# Antibody Fv substitutions against 2-hydroxymuconate tautomerase

The target is bacterial 2-hydroxymuconate tautomerase.

Target sequence: MPVIICECKVGIEASVKAELASEFTKAIREIILSPLDLISVVFHESTSENTYRSGEPTSETLLFCHIRDGRSDGAILSLAKKVSLIWSTSTGQPEDEVEVLVTQYPAKFVVRDGERLPEAPRV

Starting Fv, with heavy (HC) and light (LC) chains each numbered sequentially: VH: QVQLVQSGAEVKKPGASVKVSCKAFGYTFTEYFIHWVRQAPGQGLEWVGWIYPDFGNTRYAQKFQGRVTMTRDTSISTAYMELSRLRSDDTAVYYCARRDPRKSRNLDSWGQGTMVTVSS VL: DIQMTQSPSSVSASVGDRVTIACQASQYISNRLNWYQQRPGKAPQLLIYKASTLQSGVPSRFSGSGSGTDFTLTINSLQPEDFATYYCQQNDFFRMTFGGGTKLEIK

All structures and outcomes here are model predictions, not experimental measurements.

## LC D92L + LC F93N

The LC D92L + LC F93N variant is predicted to bind less strongly than the starting Fv, which remains the working design. LC D92 forms a salt bridge with target K9, whereas leucine rests against target S59. LC F93 lies against target K9, I12 and Q93, whereas asparagine finds no lasting partner. Losing either the charge pair or the aromatic packing could explain the decline.

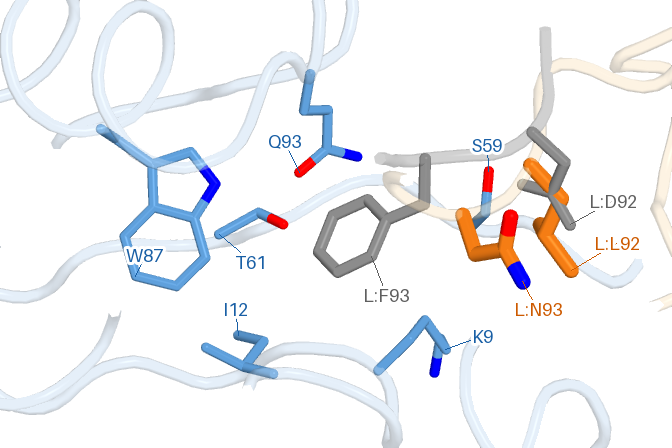
LC D92L and LC F93N near target K9, I12, S59 and Q93, with old side chains gray, new ones orange and target residues blue. Throughout, dashed lines are the polar contacts of just the one model drawn; the discussion ignores those that don't recur across predictions.

## HC R102Y + LC Y28K

Carrying HC R102Y + LC Y28K, the Fv is expected to be a far weaker binder than the working design, which stands. Beforehand, HC R102 shares a backbone hydrogen bond with target D96, and LC Y28 leans on target P57. The variant cannot be placed reliably on the target, so contacts cannot explain the drop.

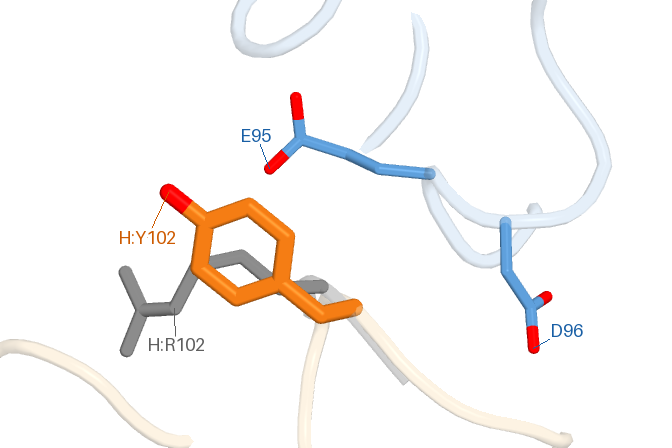
HC R102Y beside target E95 and D96.

## HC F55N + LC F94Y

Per the model, binding after HC F55N + LC F94Y rises above that of the working design. HC F55 sits against target E19 and E23; asparagine instead hydrogen bonds to target T89, while HC N57 lets go of E19. LC Y94 keeps the phenylalanine's contacts with target I12 and T91 and adds G11. Removing a hydrophobic ring from acidic surroundings may help, as may the new contacts. Both substitutions carry forward.

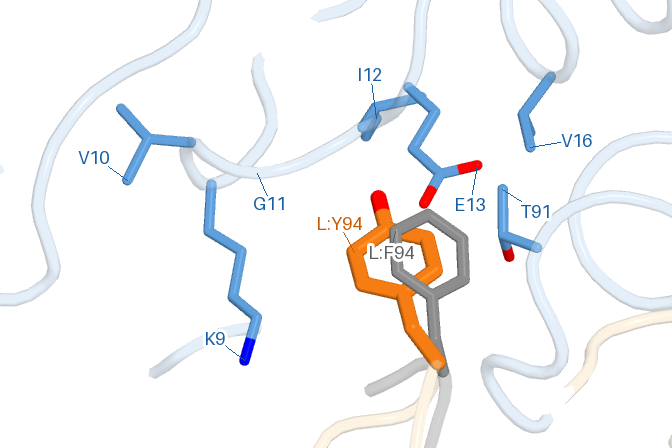
LC F94Y among target G11, I12 and T91.

## HC W50L + LC Y94V

The HC W50L + LC Y94V variant is computed to bind far less strongly than the working design and is dropped. HC W50 covers target T91 and G92, but leucine makes no stable contact. LC V94 meets those two residues, with a backbone hydrogen bond to T91, yet gives up target G11 and I12. Hydrogen bonds to target T89 and the LC K50 salt bridge to target D96 also disappear. The smaller side chains probably cannot replace the broad aromatic surfaces.

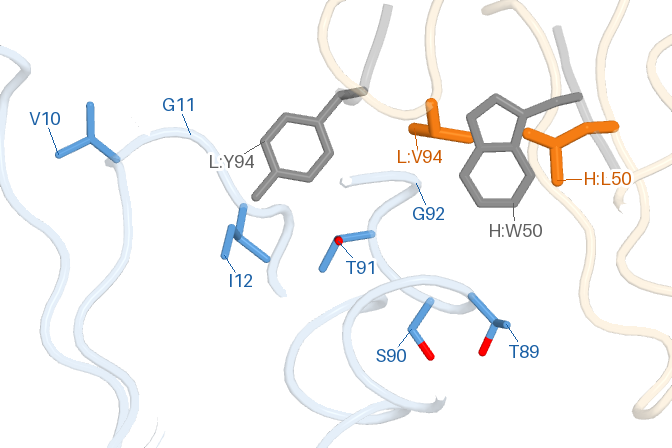
HC W50L and LC Y94V around target G11, I12, T91 and G92.

## LC F93H + LC Y94D

With LC F93H + LC Y94D, the Fv is predicted to bind about as well as the working design, so neither is adopted. LC F93, now against target T91, G92 and Q93, loses these contacts as histidine. LC D94 only grazes target T91 and G92, and the LC R95 salt bridge to target E13 goes. The contacts do not explain why these losses are tolerated.

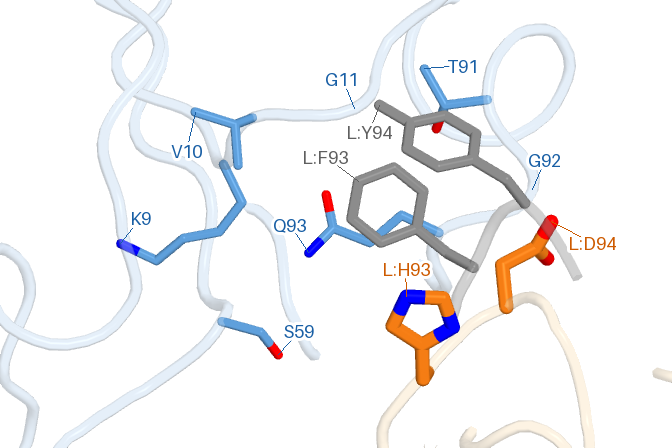
LC F93H and LC Y94D near target T91, G92 and Q93.

## HC R105W + LC S30E

Modelled binding after HC R105W + LC S30E moves upward, and both join the working design. Just before the change, neither residue engages the target consistently. HC W105 now lies across target G92 and P94, while LC E30 hydrogen bonds to target T58 and S59, including the S59 backbone. An indole plausibly suits the glycine and proline surface, and a carboxylate the hydroxyl-bearing loop, but their contributions are not separated.

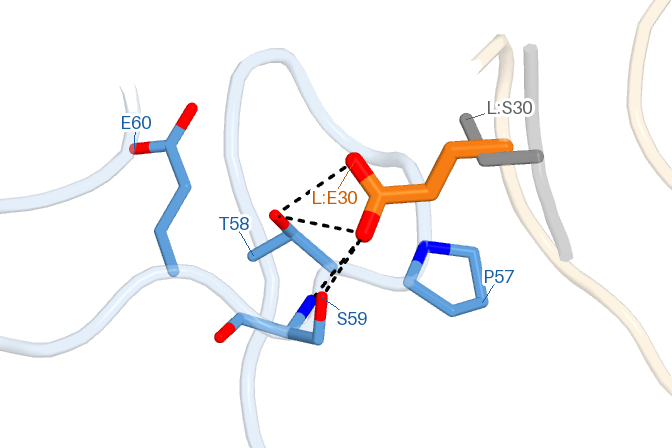
LC S30E alongside target P57, T58, S59 and E60.

## HC N57I + LC E30F

The HC N57I + LC E30F variant is predicted to bind about as strongly as the working design, which is retained. HC N57 hydrogen bonds to target S90 and the T89 backbone; isoleucine instead touches target E19. LC F30 trades the glutamate's hydrogen bonds for packing against target K9, S48 and P57 through S59. Broader packing may offset the lost polar bonds and the reduced contact made by HC W50.

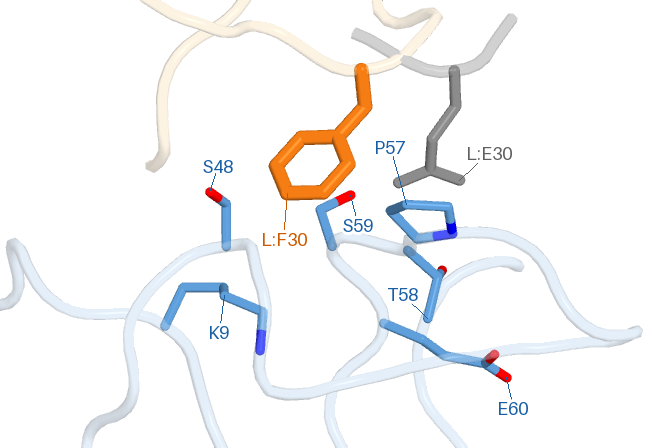
LC E30F with target K9, S48, P57, T58 and S59.

## HC N57Q + LC E30V

Carrying HC N57Q + LC E30V, the Fv is expected to be a weaker binder than the working design, and the pair is set aside. HC Q57 hydrogen bonds to target E19 in place of T89 and S90. LC V30 merely brushes target P57 and T58. Valine may be too small to repay the lost hydrogen bonds as phenylalanine might, though the glutamine could also contribute.

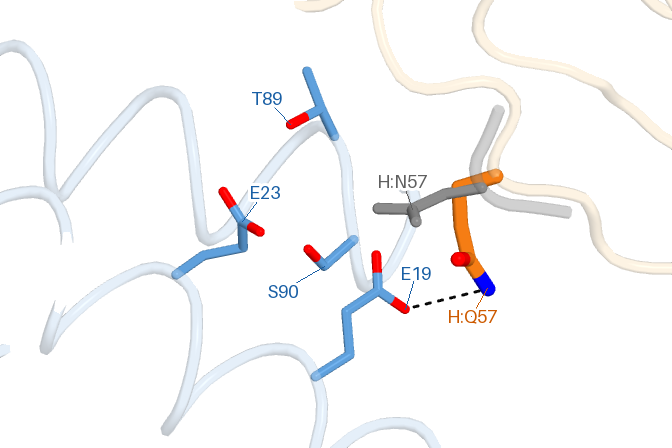
HC N57Q near target E19, T89 and S90.

## HC P101V

Per the model, binding after HC P101V stays about level, and the working design keeps proline. Valine preserves the contact with target L85 and the backbone pairing with target E95, but loses the hydrogen bond to target S88. Elsewhere, salt bridges to target K9 and E97 appear while some contacts with T89 and S90 lapse, perhaps cancelling out.

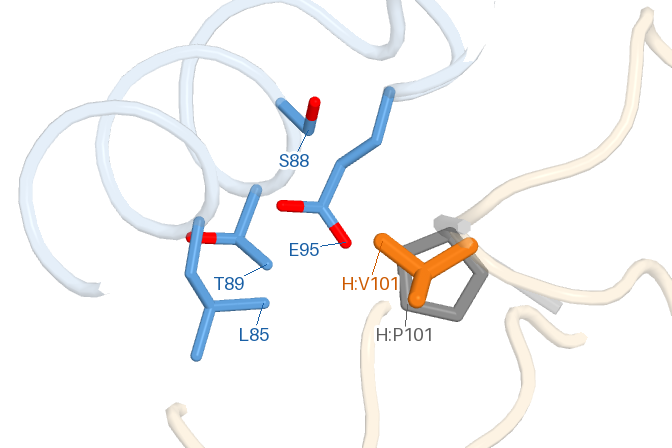
HC P101V among target L85, S88, T89 and E95.

## LC R32K

The LC R32K variant is computed to bind more strongly than the working design and replaces it. Like arginine, lysine hydrogen bonds to target S59 and lies against target E97, but it also forms a salt bridge with E97 that the arginine lacks at this stage. Since the charge is unchanged, the shorter side chain probably positions it better.

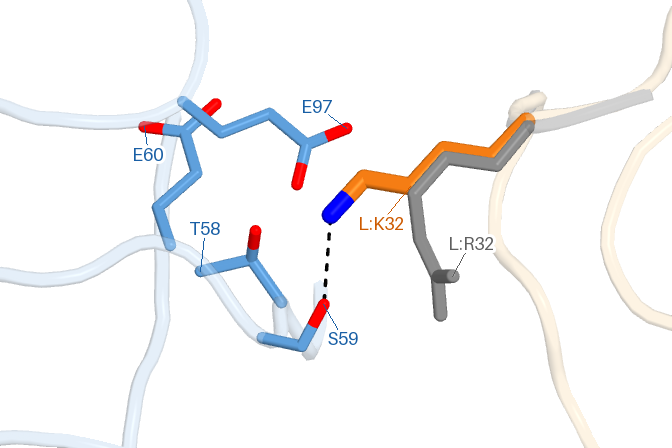
LC R32K beside target S59 and E97.

## HC N57S + HC S104R

With HC N57S + HC S104R, the Fv is predicted to be a much weaker binder, so the working design stands. HC S57 keeps the asparagine's current hydrogen bond to target E19 but loses those to T89 and S90. HC R104 forms a salt bridge with target D96, yet the backbone bonds from HC positions 102 and 104 to D96 vanish, as does the HC N55 bond to target T89. The new charge pair apparently cannot make up for this disrupted network.

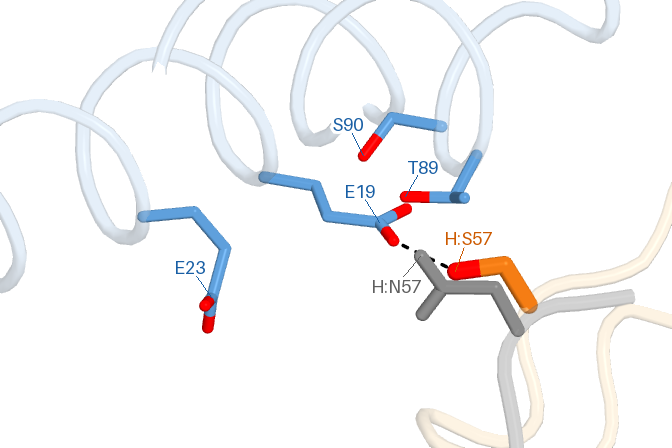
HC N57S near target E19, T89 and S90.

## HC Y52F

Computed binding after HC Y52F is essentially unchanged, and tyrosine stays in the working design. Either ring rests on target T89, suggesting that the hydroxyl adds little.

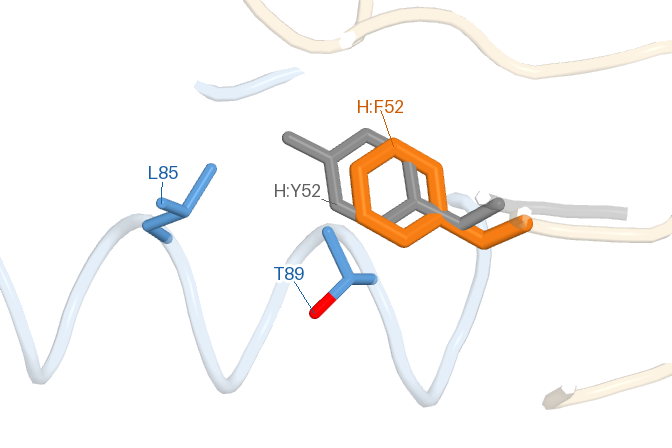
HC Y52F next to target L85 and T89.

## LC E30Q + LC N91R

The LC E30Q + LC N91R variant is predicted to bind less strongly than the working design and is not kept. LC Q30 removes a negative charge near target E60 and still hydrogen bonds to T58, but loses S59. LC R91 makes a salt bridge with target E97 where asparagine had no regular partner. The S59 bonds may matter more than the charge relief, and E97 is already paired with LC K32.

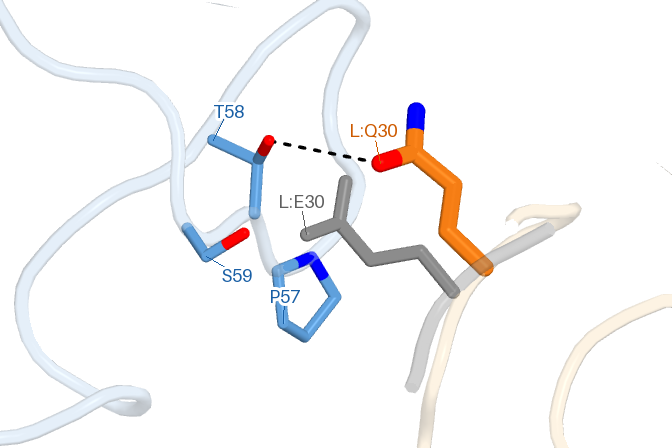
LC E30Q alongside target P57, T58 and S59.

## LC Y28W + LC D92Q

Carrying LC Y28W + LC D92Q, the Fv is expected to bind much like the working design, which stays in place. LC Y28 leans on target P57, whereas tryptophan only skims E56 and P57. LC Q92 exchanges the salt bridge with target K9 for a hydrogen bond to target S59. That bond, with a new contact between LC Y94 and target K9, may compensate.

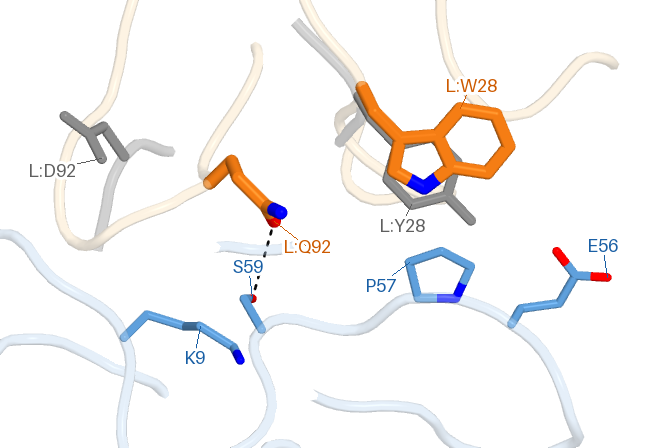
LC Y28W and LC D92Q near target K9, E56, P57 and S59.

## Final design: HC F55N + HC R105W + LC S30E + LC R32K + LC F94Y

The best design overall has a confidently modelled interface and is predicted to bind far more strongly than the starting Fv.

Final sequence: VH: QVQLVQSGAEVKKPGASVKVSCKAFGYTFTEYFIHWVRQAPGQGLEWVGWIYPDNGNTRYAQKFQGRVTMTRDTSISTAYMELSRLRSDDTAVYYCARRDPRKSWNLDSWGQGTMVTVSS VL: DIQMTQSPSSVSASVGDRVTIACQASQYIENKLNWYQQRPGKAPQLLIYKASTLQSGVPSRFSGSGSGTDFTLTINSLQPEDFATYYCQQNDFYRMTFGGGTKLEIK

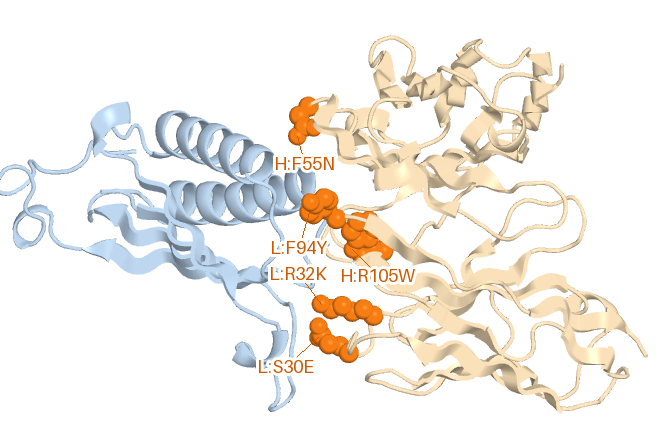
The whole final complex, with the target pale blue, the Fv pale orange and the substituted side chains as orange spheres.

## What this target wants from a binder

The predictions favor aromatic cover over target T89 through P94, supplied by HC F33, W50, Y52 and W105, with phenylalanine equally acceptable at HC 52. Around that cover they favor polar contacts: asparagines at HC 55 and 57 for target T89 and S90, and backbone hydrogen bonds from HC 101, 102 and 104 to target E95 and D96.

On the light chain, they favor lysine at LC 32 for target E97, alongside the retained pairings of LC K50 with target D96 and LC D92 with target K9. LC 30 appears to need real engagement with target T58 and S59, through glutamate's hydrogen bonds or possibly phenylalanine's packing. LC 92 through 94 tolerate some polar replacements, though LC D92L + LC F93N is disfavored.

The predictions weigh most heavily against HC W50L + LC Y94V, HC N57S + HC S104R, and HC R102Y + LC Y28K, each judged only as a pair. They also discourage gaining a salt bridge at the cost of established hydrogen bonds.